Biochemist: How does a small helical binder grip a site made mostly of loops, where charged and polar groups already have water for a partner? The target is a PA14 domain-containing protein.

Its sequence is: MHRRHAIIALCTLLAAPLSAAAQTPIAGLKPADPQPTADKLAAGLAVNYHFDFTTNISKLNENGKTVGAPITHLEWDMGSGKVLTSDKDDGVQAHIFGFIRFPAPGTYVFEVNSNDGVRLEIGGKKIWEDGDVHADRLSPAIPVAVPSAGLYPIKILYFERKNTATLEVFWALPGGKRSSIPADAIVHLKR

The starting minibinder is: DSPIIRRIIAEMERLQAQADAKFAEIMAAGIEADDDEGWAEHDRLLDQFNAAKPRLYEQRRREQ

Modelled complex:
């Protein structure tokens, strides 16, 4: 199984299929209202960069002055090279934003792998935060209740201090298995 | 997972635990984020963790 012993008592009490900790799905996600029309959208997520070192996501400068090329996929195993679409290897703070498209309502399951720190917010709700310096670290399975199909605001705060960088976000559709988030699910308002 | 894959994963978990312990020491000592010498042992442990990743990926491919 994919977790440390911290949740053993909870899993035992629930006695359901033992595939994950029985966490109440994160709820209350708000879709974009109004829904952006296709003519206002461009592919991928927008990104602003701030280039300085940090050790915790709470200290990340969300108001970075450097506009990066869009983030067109959410599976970045960057090694010691350039971080995301920036031209820097180290000391990178990224504010990634735009919309994620859910094709249907239901309970999705998210997993986030990060090196260094990350915070993921969707529809105004914090989905995951692992905000310190660390090597690649995969979140638990995170159930998220999506009330309606369509576009939801998404914000990913991410930083890399030094050495290697990883940012990977996966989902499982309701009733499905973990898969990549398809490129056409992420869009941003034309800048 | 095979015994070979489990050993690589266990190595990566040990390295992560050691790096986390050093991180806690660094934060308690107030060492700045850009202090290369203050982070040297932490960063060395992460380098070893990241060197294990391609070995794990290759081994998984071989066992498919």
């Amino acid at each position: 199984m994919h977790r440390r012993h911290a949740i053993i008592a909870l899993c035992t009490l629930l006695a359901a299929p033992l595939s994950a900790a029985a966490q109440t799905p994160i709820a209350g996600l708000k879709p974009a209202d109004p829904q952006p029309t296709a003519d206002k959208l461009a592919a991928g997520l927008a990104v602003n960069y701030h280039f300085d070192f940090t050790t915790n996501i709470s200290k990340l400068n969300e108001n970075g002055k450097t506009v990066g090329a869009p983030i067109t996929h959410l599976e970045w195993d960057m090694g010691s090279g350039k971080v995301l679409t920036s031209d820097k290897d180290d000391g990178v703070q990224a504010h990634i934003f735009g919309f994620i498209r859910f094709p249907a309502p239901g309970t999705y399951v998210f997993e986030v792998n990060s090196n260094d720190g990350v915070r993921l917010e969707i529809g105004g709700k914090k989905i995951w935060e692992d905000g310190d310096v660390h090597a690649d670290r995969l979140s638990p399975a995170i159930p998220v209740a999506v009330p309606s199909a369509g576009l939801y605001p998404i914000k990913i705060l991410y930083f890399e201090r030094k050495n290697t960088a990883t940012l990977e976000v996966f989902w499982a559709l309701p009733g499905g298995k973990r898969s990549s988030i398809p490129a056409d699910a992420i869009v941003h308002l034309k800048r | 997972d095979s015994p070979i894959i489990r050993r690589i994963i266990a190595e990566m978990e040990r390295l992560q635990a050691q790096a986390d312990a050093k991180f806690a020491e660094i934060m308690a000592a107030g060492i700045e984020a850009d202090d290369d010498e203050g982070w040297a042992e932490h960063d060395r442990l992460l380098d070893q963790f990241n060197a294990a990743k391609p070995r794990l990926y290759e081994q998984r491919r071989r066992e498919q």

Structural biologist: It has to compensate for the water it displaces. Every structure and binding effect here is a computed prediction rather than a measurement.

Biochemist: The starting binder has no reliable placement on the target, so its contacts are unknown. What does D36R, in its second helix, do?

Structural biologist: Predicted affinity is lower. The placement stays uncertain, and the start remains our working design.

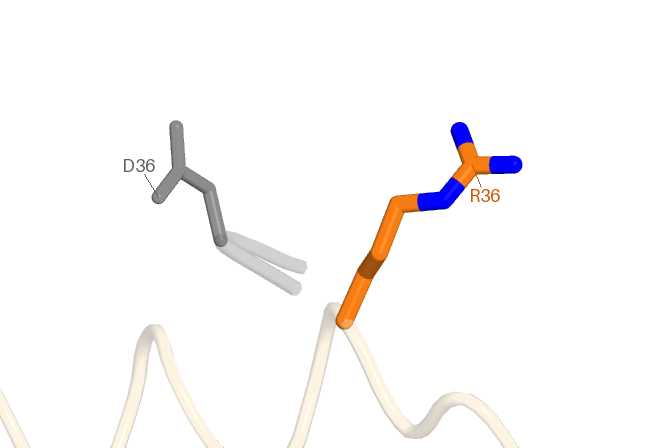
D36R, with the old binder overlaid on the new pose: the old side chain is gray and the new orange, while target residues, blue elsewhere, are too distant to appear. Only one of the repeated predictions is pictured each time, with dashes for its possible hydrogen bonds; the description keeps to bonds found in a majority of the models.

Biochemist: And M27L, in the first helix?

Structural biologist: The prediction is essentially unchanged. There is still no dependable pose, and Met27 stays.

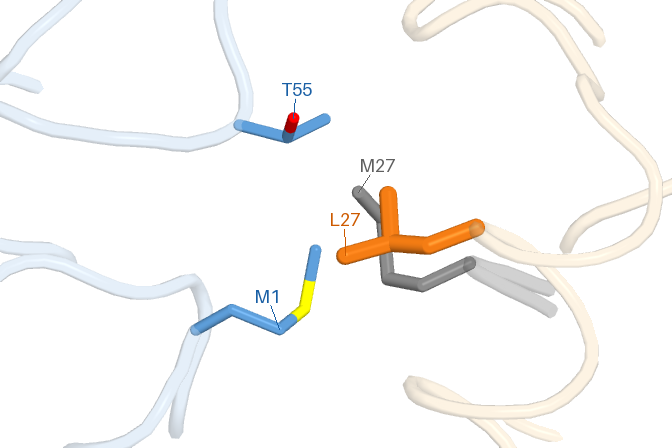
M27L, with target Met1 and Thr55.

Biochemist: K53R keeps a positive charge in the second helix. How does it fare?

Structural biologist: It comes out behind in the prediction, without trustworthy contacts to explain why.

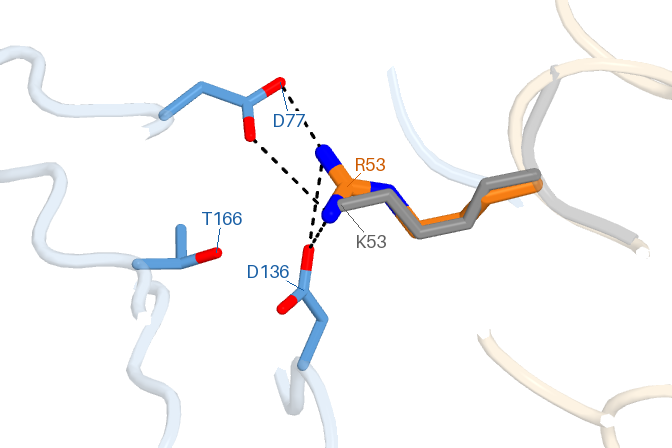
K53R, with the old binder overlaid on the new pose, beside target Asp77, Asp136 and Thr166.

Biochemist: What about D20W, a bulky aromatic in the first helix?

Structural biologist: It is predicted to destabilize the complex, whose arrangement remains unresolved.

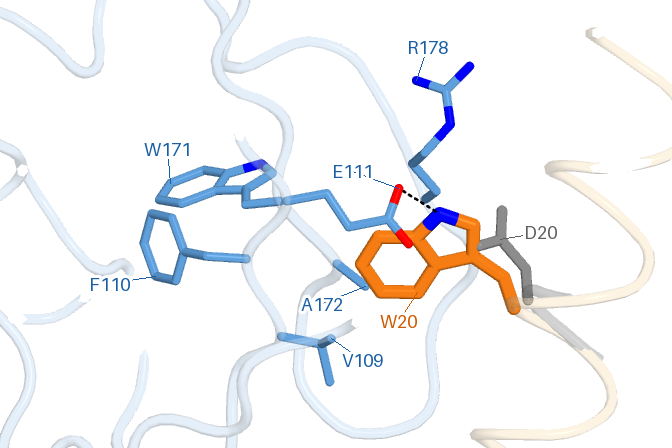
D20W, with the old binder overlaid on the new pose, near target Phe110, Trp171 and Arg178.

Biochemist: D34E lengthens an acid in the binder's loop. Does that matter?

Structural biologist: Predicted affinity drops, though the pose is too uncertain to suggest a cause.

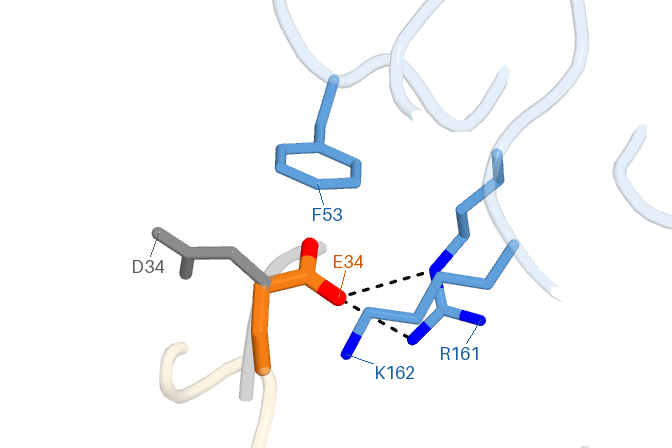
D34E, with the old binder overlaid on the new pose, beside target Phe53, Arg161 and Lys162.

Biochemist: And N50Y, in the second helix?

Structural biologist: This variant also falls behind the start in the prediction, and finds no settled placement.

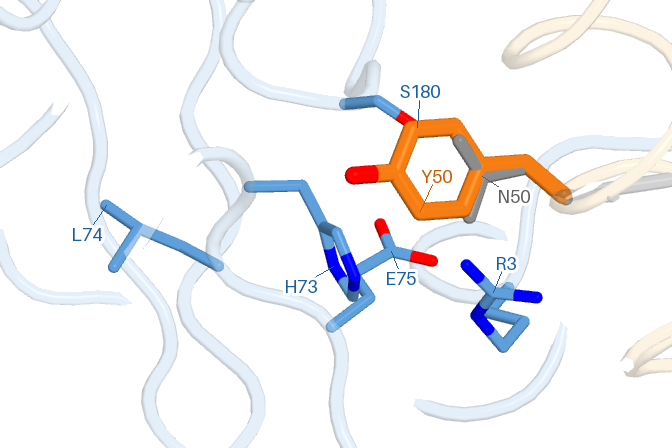
N50Y, with the old binder overlaid on the new pose, near target His73, Leu74 and Glu75.

Biochemist: H42Y exchanges one ring for another in that helix. What happens?

Structural biologist: Predicted affinity is much higher, and this becomes the working design. A credible pose appears, with binder Tyr42 against target Val133. The larger, less polar ring plausibly covers that nonpolar side chain better than histidine can.

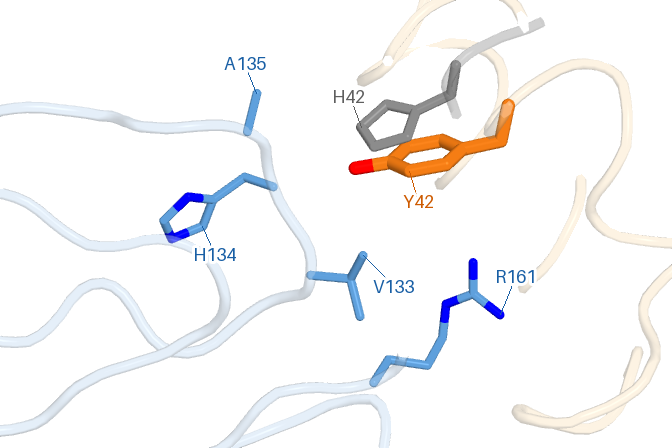
H42Y, with target Val133, His134, Ala135 and Arg161.

Biochemist: In this pose, binder Asp36 forms a salt bridge with target Lys162. What does D36S do?

Structural biologist: It is predicted to destabilize the complex severely. The placement becomes uncertain again, probably because neutral serine cannot replace the charge pairing.

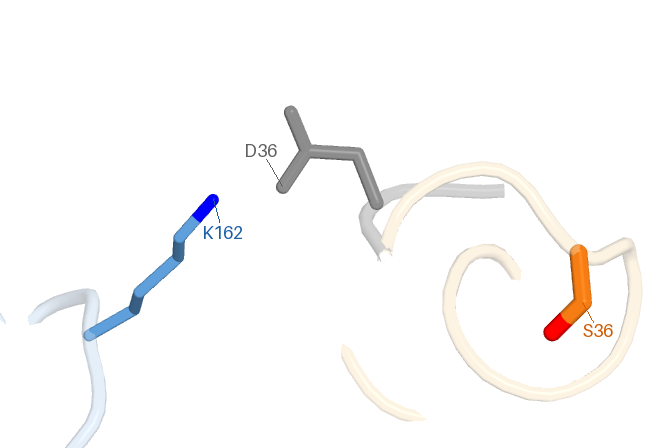
D36S, with the variant overlaid on the earlier pose, beside target Lys162.

Biochemist: Met12, in the binder's first helix, has no persistent target contact. What about M12R?

Structural biologist: It comes out far behind in the prediction and loses the defined pose. Contacts don't explain this, although methionine might support the binder's own fold.

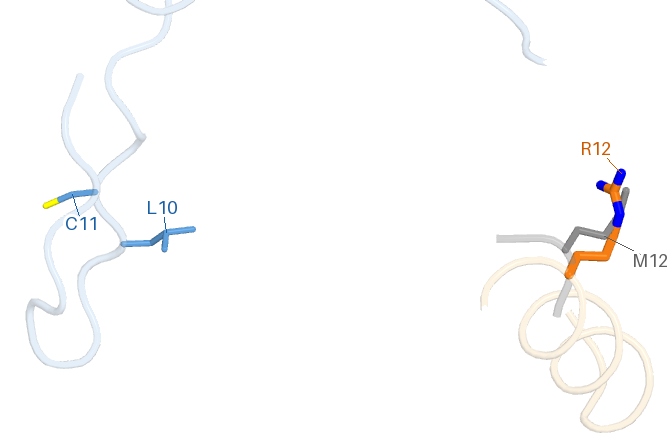
M12R, with target Leu10 and Cys11.

Biochemist: Ala24, in the same helix, also lacks a regular partner on the target. And A24R?

Structural biologist: That comes out far ahead in the prediction, so Arg24 joins Tyr42 in the working design. Arginine makes no lasting target contact either. An effect on the binder's own structure or charge is possible, but the cause is unclear.

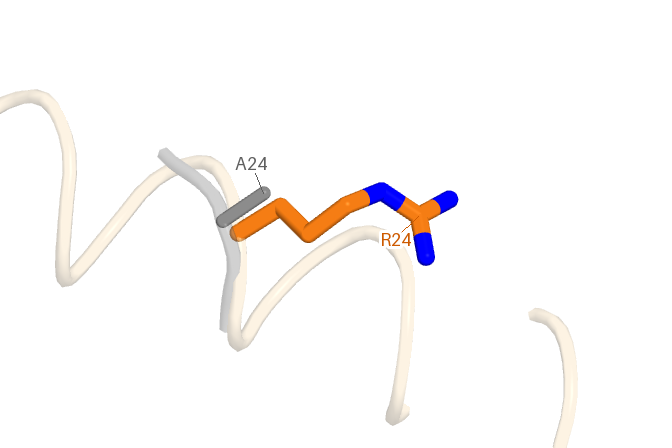
A24R, with no target residue near enough to show.

Biochemist: Binder Gln16, also in the first helix, hydrogen-bonds to the backbone of target Asp136. What follows from Q16S?

Structural biologist: It is predicted to stabilize the complex, and the mutation is carried forward. Ser16 only grazes target Ala135. Perhaps the lost hydrogen bond does not repay the cost of holding a long, flexible glutamine against that loop.

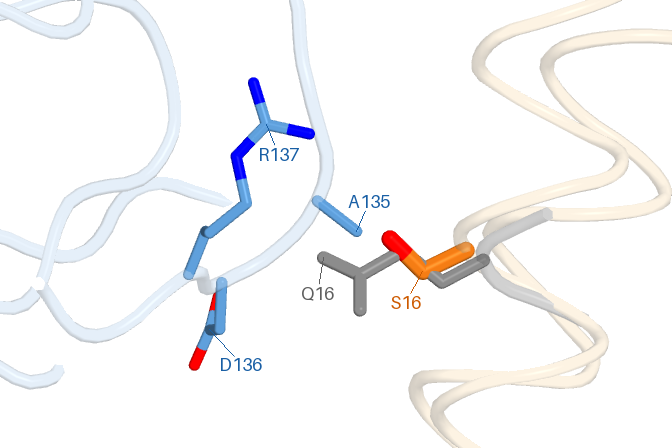
Q16S, with target Ala135, Asp136 and Arg137.

Biochemist: Binder Asp20 makes a salt bridge with target Arg137. How does D20L compare?

Structural biologist: Predicted affinity is far lower, and no reliable pose remains. Leucine branches much as aspartate does, but offers arginine no opposite charge, which likely accounts for the loss.

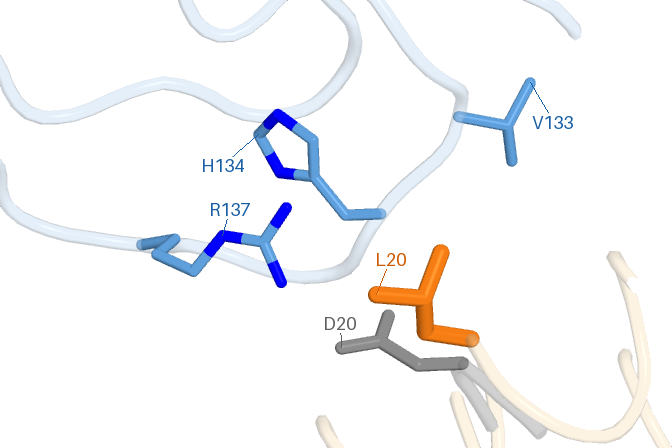
D20L, with the variant overlaid on the earlier pose, beside target Val133, His134 and Arg137.

Biochemist: And D20S, replacing that same salt-bridging acid with a small polar residue?

Structural biologist: It too lands far behind in the prediction. Ser20 hydrogen-bonds to target Arg137, and binder Tyr42 gains a hydrogen bond to the backbone of target His134. These apparently cannot substitute for the negative charge, so Asp20 stays.

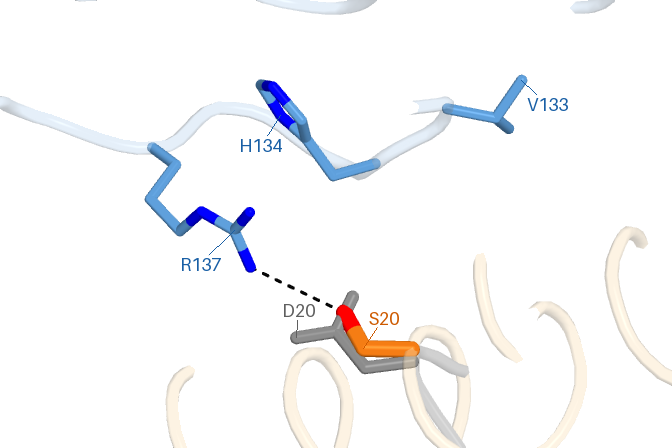
D20S, with target Val133, His134 and Arg137.

Biochemist: Leu46, in the binder's second helix, rests against target Ala135. What does L46F do?

Structural biologist: It is predicted to destabilize the complex. Phe46 reaches target Asn115 and Asn163 as well as Ala135, but the binder shifts. The ring may be too bulky to fit among those polar neighbors without disturbing other contacts.

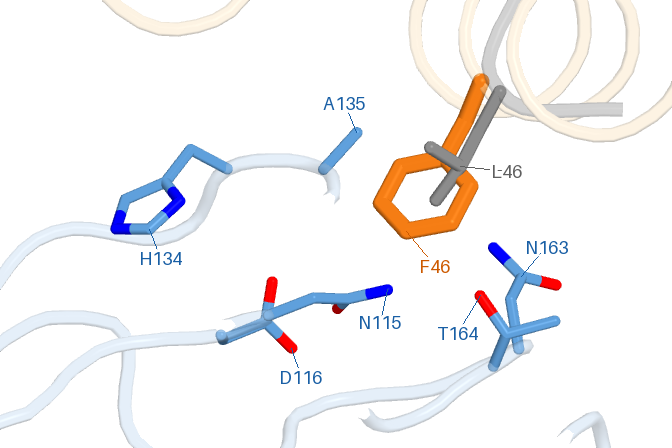
L46F, with target residues including Asn115, Ala135 and Asn163.

Biochemist: One turn along, binder Phe49 lies against target Ala135 and Asp136. What about F49I?

Structural biologist: Predicted affinity falls sharply. Ile49 just brushes Ala135, and the pose moves, with binder Arg60 gaining a hydrogen bond to the backbone of target Leu10. Isoleucine probably cannot cover the loop as the broad ring does.

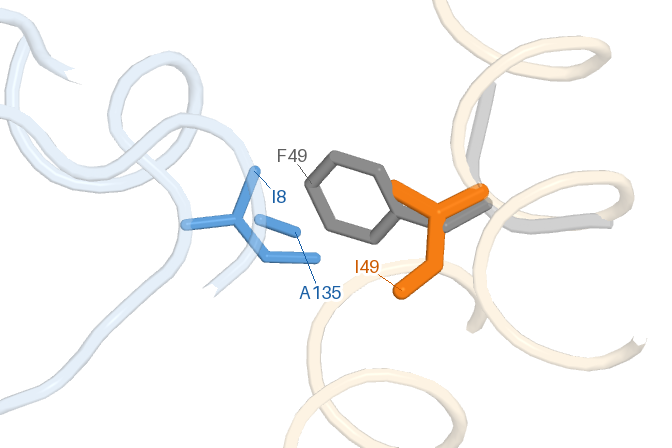
F49I, with the old binder overlaid on the new pose, beside target Ile8 and Ala135.

Biochemist: Asp34, in the binder's loop, sits against target Phe53. How does D34L fare?

Structural biologist: It trails the working design in the prediction. Leu34 still meets Phe53, so contacts offer no clear explanation. Since glutamate also falls behind in the starting design, the short aspartate may suit the loop's shape.

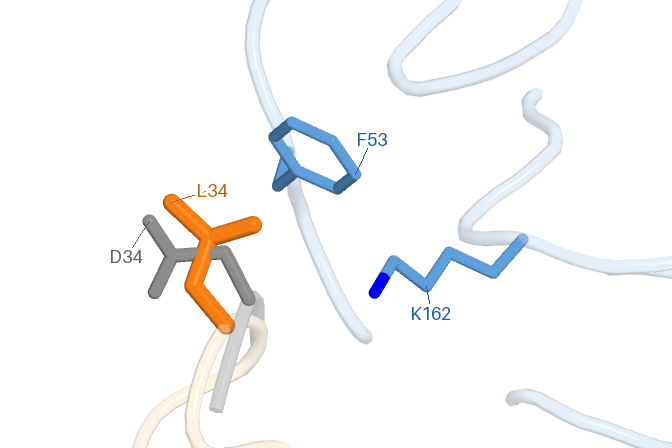
D34L, with target Phe53 and Lys162.

Biochemist: Binder Asn50 now nestles against target Thr164 and hydrogen-bonds to it. What does N50Y do in this setting?

Structural biologist: It is predicted to destabilize the complex greatly, and the binder has no clear placement. Tyrosine is probably too large to reproduce the compact amide's polar fit.

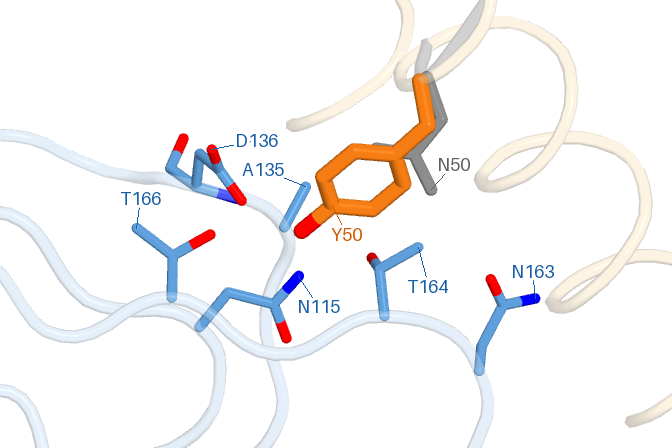
N50Y, with the variant overlaid on the earlier pose, near target Asn163, Thr164 and Thr166.

Biochemist: Which design is best overall?

Structural biologist: Q16S/A24R/H42Y, which has a confidently modelled interface and much higher predicted affinity than the start.

Its sequence is: DSPIIRRIIAEMERLSAQADAKFREIMAAGIEADDDEGWAEYDRLLDQFNAAKPRLYEQRRREQ

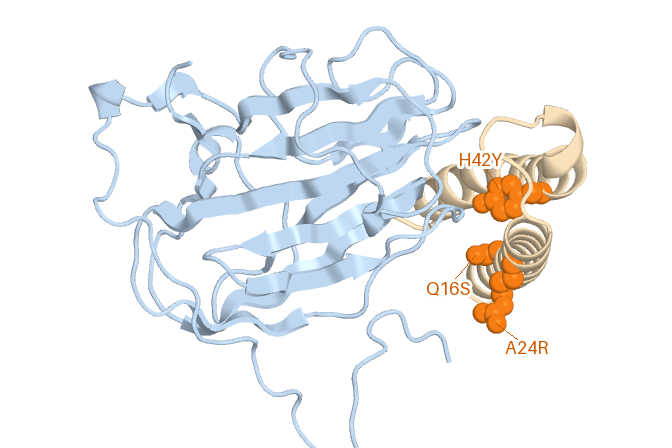
The final complex, with the target pale blue, the binder pale orange and the Q16S/A24R/H42Y side chains as orange spheres.

Biochemist: So what does this target want from a binder?

Structural biologist: The predictions favor fitted nonpolar side chains along the target's loop from Val133 to Asp136. That means tyrosine at binder position 42 over Val133, leucine at 46 over Ala135, and phenylalanine at 49 over Ala135 and Asp136.

Around them, the predictions favor matched charges and compact polar groups: binder Asp20 for target Arg137, Asp36 for Lys162, Asn50 for Thr164, and Asp34 beside Phe53. They also prefer a small serine at binder position 16 and, for reasons contacts leave open, Arg24 and Met12.

The modelled interface further pairs binder Asp43 with target Arg161, Asp47 with Asn163, and Lys53 with Asp77 and Asp136. Binder Phe23 and Trp39 help cover target Val133, Met27 meets Thr55, and Ala33 touches Phe53 and Arg161. None of these binder positions is varied once a pose is defined, so their needs are less certain.

The predictions argue against removing the acids at binder positions 20 and 36, putting bulky rings at 46 or 50, or trading the ring at 49 for isoleucine, even when such a change brings new contacts.